Researcher: The surface to be covered spans several strands, a helix and nearby loops on a Gp37 family protein from Zhongshania.

The target is: MADFFVVRDGIKAQIEAEVPEVRRVYFAEDLDGVKEASQTTPAVHLLYQGYSPAQAERARVDITLDQVWAVVLVLRQAQGDYGGGEILDKLVQALHGFQPNGAVMKLELTSSSFSPSYRPRVAYYPLAFSTRVINRKGA

The starting nanobody is: EVQLVESGGGLVQPGGSLRLSCAASGGTIRYSTMGWFRQAPGKEREFVAAILVFYDITAYADSVKGRFTISADNSKNTAYLQMNSLKPEDTAVYYCAKIISRNYADWGQGTLVTVSS

Computed backbone of the complex, before any changes:
Amino acid sequence: MADFFVVRDGIKAQIEAEVPEVRRVYFAEDLDGVKEASQTTPAVHLLYQGYSPAQAERARVDITLDQVWAVVLVLRQAQGDYGGGEILDKLVQALHGFQPNGAVMKLELTSSSFSPSYRPRVAYYPLAFSTRVINRKGA
Amino acid sequence: EVQLVESGGGLVQPGGSLRLSCAASGGTIRYSTMGWFRQAPGKEREFVAAILVFYDITAYADSVKGRFTISADNSKNTAYLQMNSLKPEDTAVYYCAKIISRNYADWGQGTLVTVSS
Repeated sequence: MADFFVVRDGIKAQIEAEVPEVRRVYFAEDLDGVKEASQTTPAVHLLYQGYSPAQAERARVDITLDQVWAVVLVLRQAQGDYGGGEILDKLVQALHGFQPNGAVMKLELTSSSFSPSYRPRVAYYPLAFSTRVINRKGA
Repeated sequence: EVQLVESGGGLVQPGGSLRLSCAASGGTIRYSTMGWFRQAPGKEREFVAAILVFYDITAYADSVKGRFTISADNSKNTAYLQMNSLKPEDTAVYYCAKIISRNYADWGQGTLVTVSS
């Protein structure tokens, strides 16, 4: 049957293909037991944030869902001044406008007022993308 | 769905402090974005603060920056808003939210904060 997270593997594959500097993409279940200081870097944490019903499913029997996915870039603190910015730019270029299998619209970078989080050994740079998935009846 | 219950509101003098709590049940907040919003009488609900809980990454409205601090405790499944240096303009009903998208969130019932002499 249709996988509610069907787009997750497509987003991961696109990052791996287009941003080879990212050495690992972690899902939520991969993060249990991961130690902050020893995790692989550069990395992306790809995390489902939730959904909202799309507006006005008036005459249709399909359920349309807007999903939000957090793409958190993780870098070692010893990266150069512009190395993190370059990888962030590549992530945006790779994902904004990309349509993963199972989505009915292209990924769109959402606005974010979050600042980076700097820890003793790593820094986290949050991005978020939205897309749309249809849950088709009878599929 | 996640149920959110706010507490900690009340009457306080200008310059005072309050700490709001938002206890979540029916789901974890660990990988969620949690937020605080407020609504004064006759005004639209406005953003106050948000946190990406796992990462401790925060954002604030300009009007509260430096005075308010959002935090979360995963072991208690609870988000907090520490409000210091309160002003009469901070008087509002404060709502906790689990932010799902720009246009959709799970909301608490609200807690009233009144700042007056």

Modeller: None of these binders has been made or assayed, so structures and outcomes are all predictions. Numbering runs sequentially along each chain, without an antibody scheme. Each round is compared with the reference, the best design so far.

Researcher: What does Y31R do in CDR1?

Modeller: It is inferior by the score. Neither the starting design nor this variant settles into a reliable pose, so contacts cannot explain the difference.

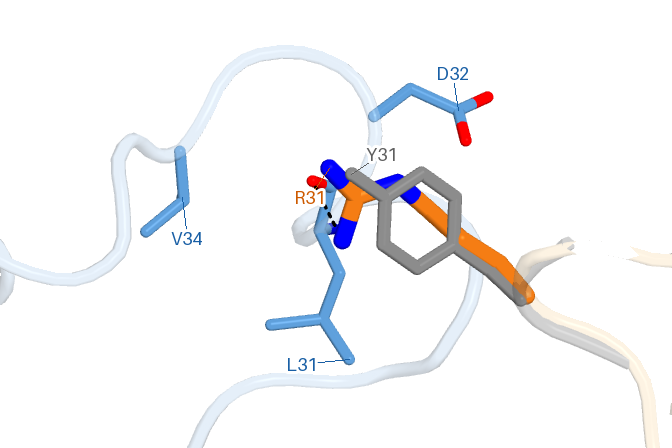
Y31R near target Leu31, Asp32 and Val34, with the old binder laid onto the new pose, the old side chain gray, the new one orange and target residues blue. In every panel, a dashed line is a polar contact in that particular model; the text counts only contacts that most of the models share.

Researcher: And R102D, in CDR3?

Modeller: Predicted affinity increases greatly, and this becomes the reference. A defined pose emerges, with binder Asp102 hydrogen bonding to target Ser111. A short carboxylate is a good acceptor for a serine hydroxyl, though removing the long, positive arginine may also help.

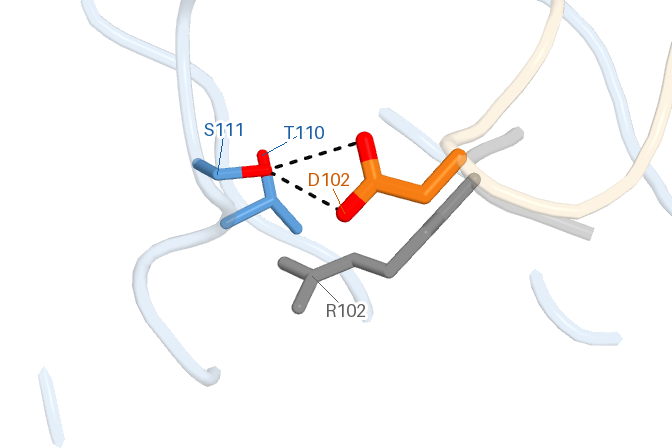
R102D beside target Thr110 and Ser111.

Researcher: How about I57H in CDR2?

Modeller: The modelled interaction gets much weaker. Binder Ile57 lies against target Phe114 and Ser117, whereas the histidine variant has no dependable pose. A polar ring is probably a poor substitute for a branched hydrocarbon next to that phenylalanine.

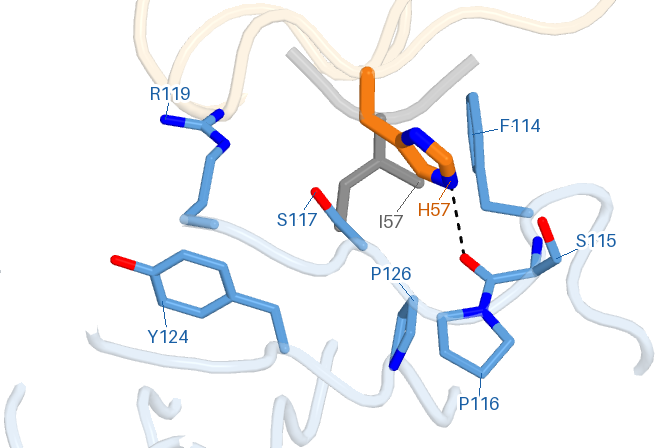
I57H among target Phe114, Ser117, Tyr124 and their neighbors.

Researcher: What comes of T33E/Y55F?

Modeller: Predicted binding is stronger, and both replacements are carried forward. In CDR1, Glu33 keeps the threonine's contact with target Phe114 and adds a hydrogen bond to Ser113 and a backbone hydrogen bond with Gln49. In CDR2, Phe55 gives up the tyrosine's hydrogen bond to target His45, but still rests against His45, Leu47, Val72 and Tyr124 and keeps a backbone hydrogen bond with Arg119. The glutamate's reach could help, as could a less polar ring in that largely hydrophobic pocket; this round cannot separate them.

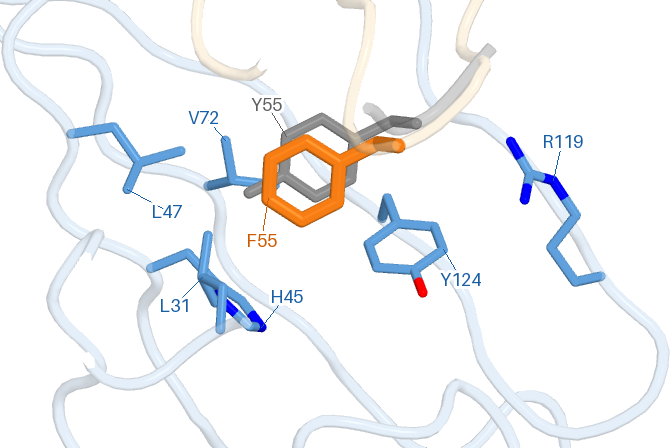
Y55F with target His45, Leu47, Val72, Arg119 and Tyr124.

Researcher: What happens with R30S/F55S?

Modeller: Predicted affinity decreases sharply. In the reference, CDR1's Arg30 forms a salt bridge with target Asp32, and Phe55 fills its pocket. The variant cannot be placed with confidence. Serine supplies neither the charge nor the bulk, so either loss could be responsible.

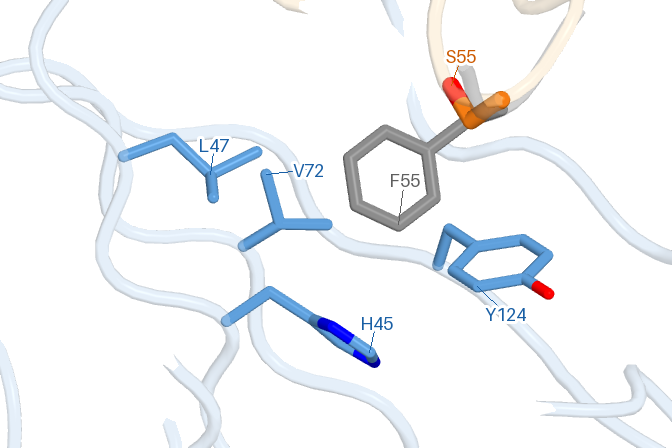
F55S laid onto the earlier design's pose, near target His45, Leu47, Val72 and Tyr124.

Researcher: And I99T, in CDR3?

Modeller: That design is inferior by the score. Neither isoleucine nor threonine here touches the target consistently, and neighboring Ile100 even gains a contact with target Val68. The contacts leave the decline unexplained.

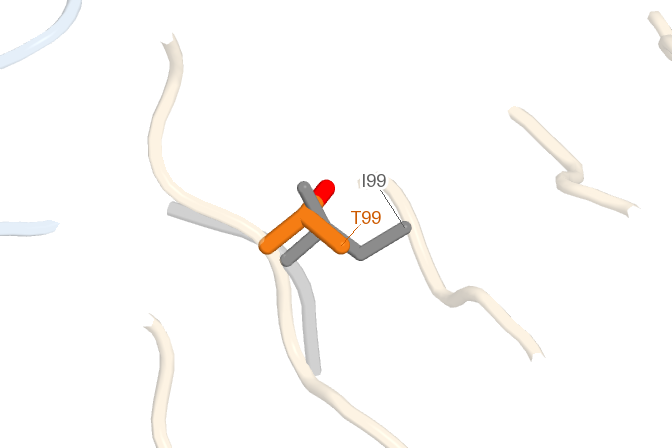
I99T, with no target residue close enough to be drawn.

Researcher: What about R30S/T58D?

Modeller: Predicted binding is far weaker, and the pose becomes uncertain. Serine again cannot make Arg30's salt bridge to target Asp32, while CDR2's Thr58, which only grazes target Phe114, becomes charged. Two setbacks involving R30S suggest the salt bridge matters, but both include another replacement.

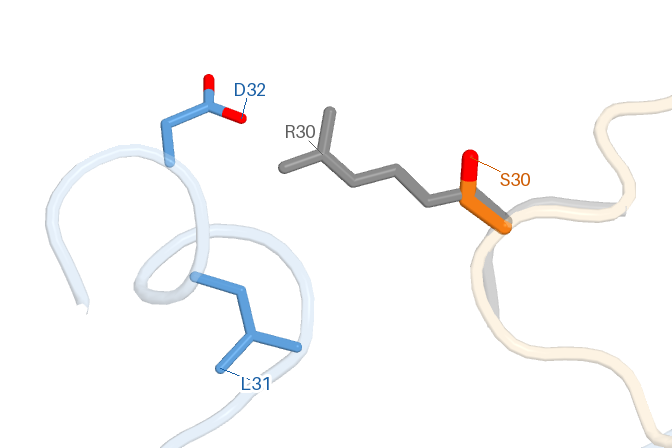
R30S laid onto the earlier design's pose, near target Leu31 and Asp32.

Researcher: What does F55T do alone?

Modeller: The modelled interaction gets far weaker, with no reliable pose left. This isolates binder position 55. Threonine is probably too small and polar to span target His45, Leu47, Val72 and Tyr124 as the ring does, which would apply to serine too.

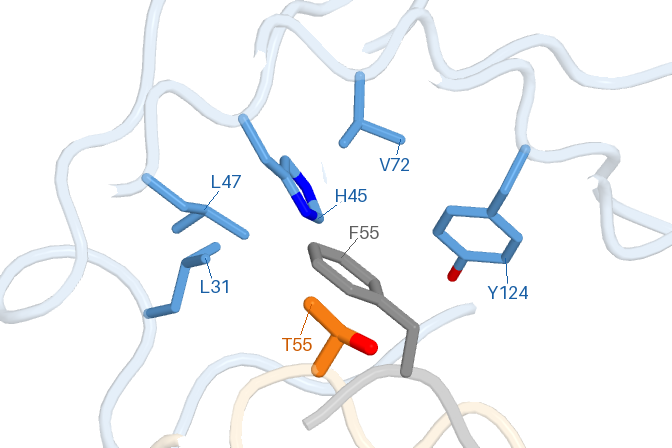
F55T among target Leu31, His45, Leu47, Val72 and Tyr124.

Researcher: How does I57L fare?

Modeller: Predicted affinity decreases. Binder Ile57 now touches target Phe114, Ser117, Tyr124 and Pro126, and leucine keeps all but Ser117. The two side chains are the same size and branch at different points, so shape appears to matter as well as hydrophobicity.

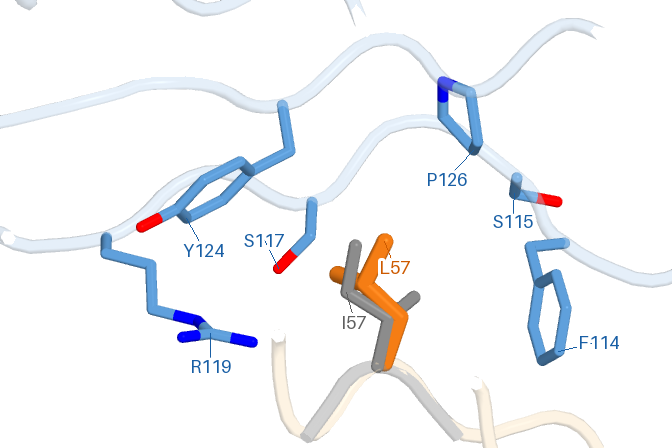
I57L with target Phe114, Ser117, Tyr124 and Pro126.

Researcher: And L52E/Y104I?

Modeller: It is far inferior by the score. In the reference, CDR2's Leu52 sits against target Phe114, and CDR3's Tyr104 covers target Ser52 and Pro53. The variant has no well-defined pose. Burying a charge beside phenylalanine could be costly, as could removing a ring that lies against proline, but their shares are unknown.

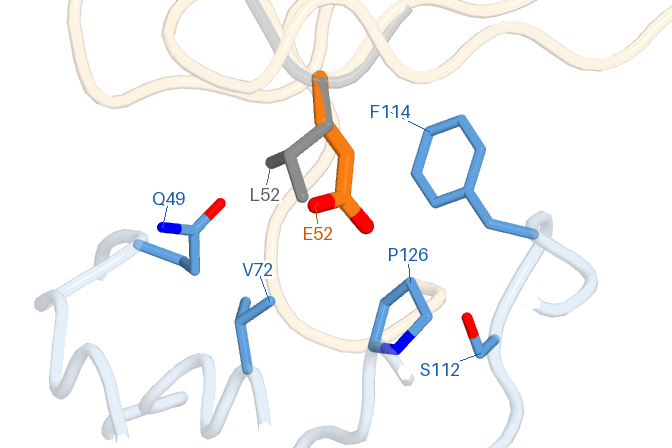
L52E laid onto the earlier design's pose, near target Gln49, Val72, Phe114 and Pro126.

Researcher: What is the effect of I100P?

Modeller: Predicted binding is much weaker. Binder Ile100 nestles against target Gly50 and Tyr51, where glycine's lack of a side chain leaves room for a close approach. With proline the pose is no longer dependable, perhaps because it reaches less far and constrains the CDR3 backbone.

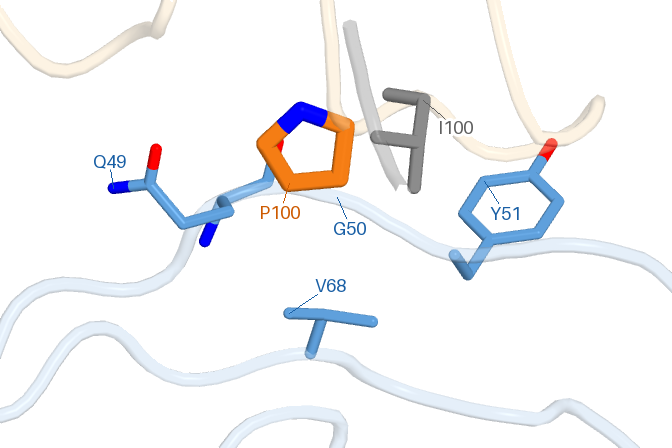
I100P laid onto the earlier design's pose, near target Gln49, Gly50, Tyr51 and Val68.

Researcher: What about S32Y, in CDR1?

Modeller: The modelled interaction gets stronger, making this the new reference. Binder Ser32 only brushes target Gln49, while tyrosine lies against it. The broad ring plausibly covers more of the glutamine than a serine can.

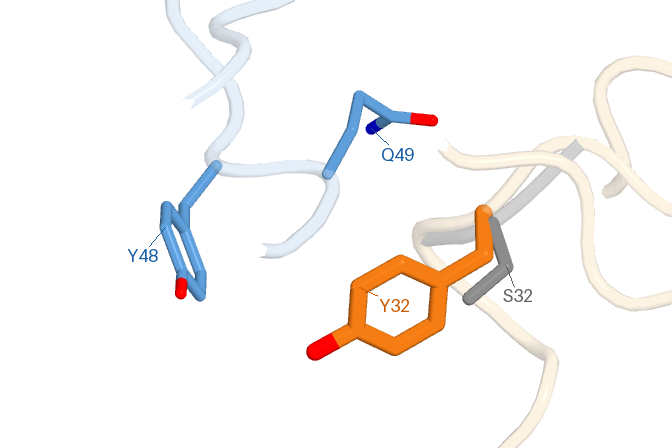
S32Y beside target Tyr48 and Gln49.

Researcher: How does Y32Q/I99P compare?

Modeller: Predicted affinity decreases. Binder Gln32 trades the ring's packing against target Gln49 for a hydrogen bond to the backbone of Tyr48. Pro99 loses the isoleucine's faint touch on Gln49 and may reshape CDR3. Either could contribute, and the new hydrogen bond does not rescue the pair.

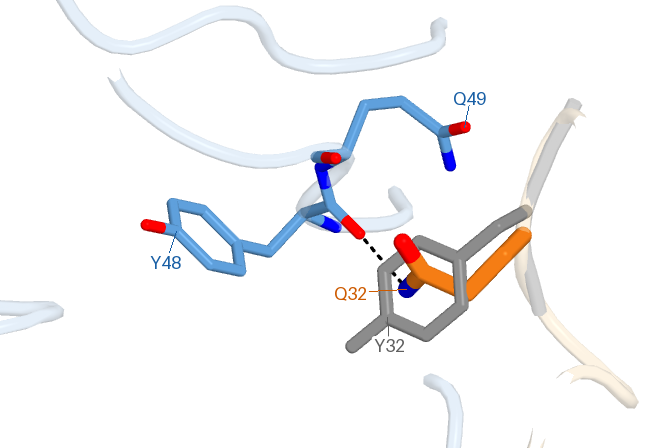
Y32Q beside target Tyr48 and Gln49.

Researcher: And Y32L/K98T?

Modeller: It is inferior by the score. Binder Leu32 still meets target Gln49, though without a flat ring. In CDR3, Thr98 loses the lysine's marginal contact with Gln49, and elsewhere binder Ala59 no longer touches target Ser113. These small losses may add up, but neither replacement is isolated.

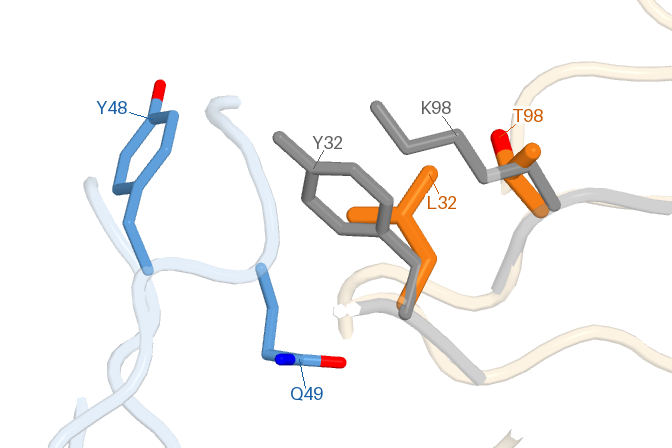
Y32L/K98T near target Tyr48 and Gln49.

Researcher: What does I57S do?

Modeller: The modelled interaction gets much weaker. Binder Ile57 fits against target Phe114, Ser117 and Tyr124, while the serine variant finds no convincing pose. Taken with histidine and leucine, this suggests that polarity is very costly here and a different hydrophobic shape less so.

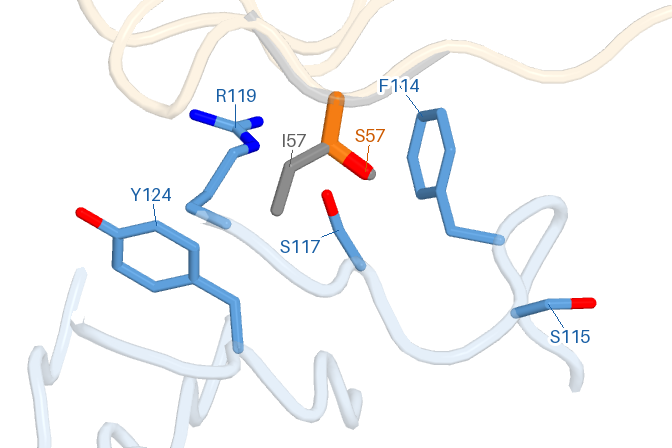
I57S laid onto the earlier design's pose, near target Phe114, Ser117 and Tyr124.

Researcher: And Y31W/F55L?

Modeller: Predicted binding is far weaker. Binder Trp31 keeps the tyrosine's contacts with target Ala28 and Leu31 and its backbone hydrogen bond with Gln49. Leu55 retains target Val72, Tyr124 and the backbone bond with Arg119, but lets go of His45 and Leu47. Elsewhere, binder Tyr32 gains a contact with target Tyr48, and binder Ala59 loses Ser113. An underfilled pocket at 55 would fit the threonine result, although the bulkier tryptophan may share the blame.

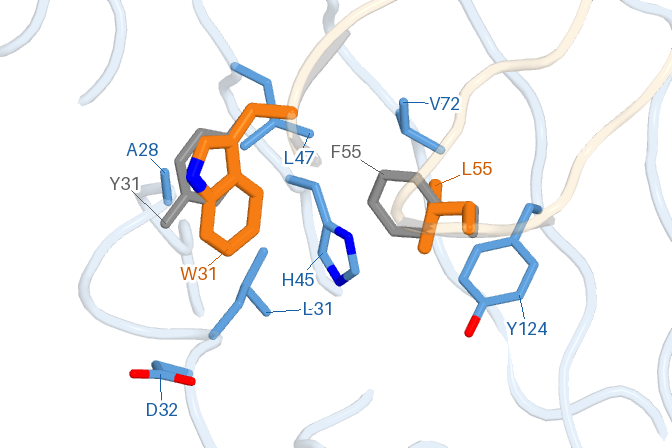
Y31W/F55L with target Ala28, Leu31, His45, Leu47, Val72 and Tyr124.

Researcher: Which design is best overall?

Modeller: The one carrying S32Y/T33E/Y55F/R102D. Its predicted binding is far stronger than the starting design's, and confidence in its interface is moderate.

Its sequence is: EVQLVESGGGLVQPGGSLRLSCAASGGTIRYYEMGWFRQAPGKEREFVAAILVFFDITAYADSVKGRFTISADNSKNTAYLQMNSLKPEDTAVYYCAKIISDNYADWGQGTLVTVSS

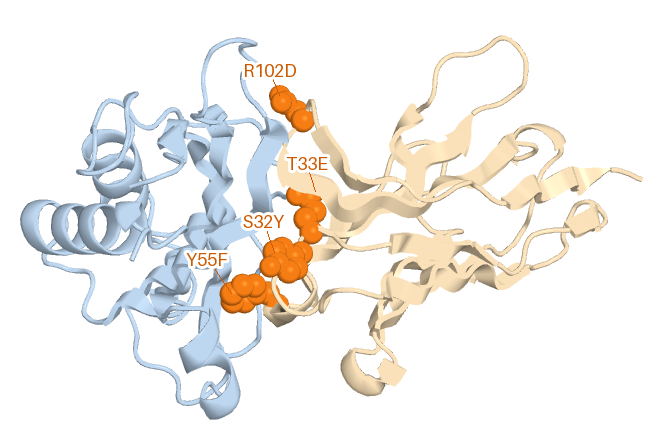
The final complex, with the target pale blue, the binder pale orange and side chains that differ from the start as orange spheres.

Researcher: What does this target want from a binder?

Modeller: The predictions favor a hydrophobic CDR2, with an aromatic ring at binder position 55 against target His45, Leu47, Val72 and Tyr124, and isoleucine at 57 against Phe114, Ser117 and Tyr124. Single replacements also support tyrosine at 32 over target Gln49, isoleucine at 100 against Gly50, Tyr51 and Val68, and aspartate at 102 to hydrogen bond with Ser111.

With less certainty, since they change only in pairs, the predictions favor binder Arg30 opposite target Asp32, Glu33 reaching Ser113, Leu52 against Phe114 and Tyr104 over Pro53. Binder Tyr31, resting on the target's helix, is also worth keeping.

They argue against small polar residues at binder position 55, polar ones at 57, proline at 100 and arginine at 102. Even binder Ile99, which hardly reaches the target, is predicted to do better left alone.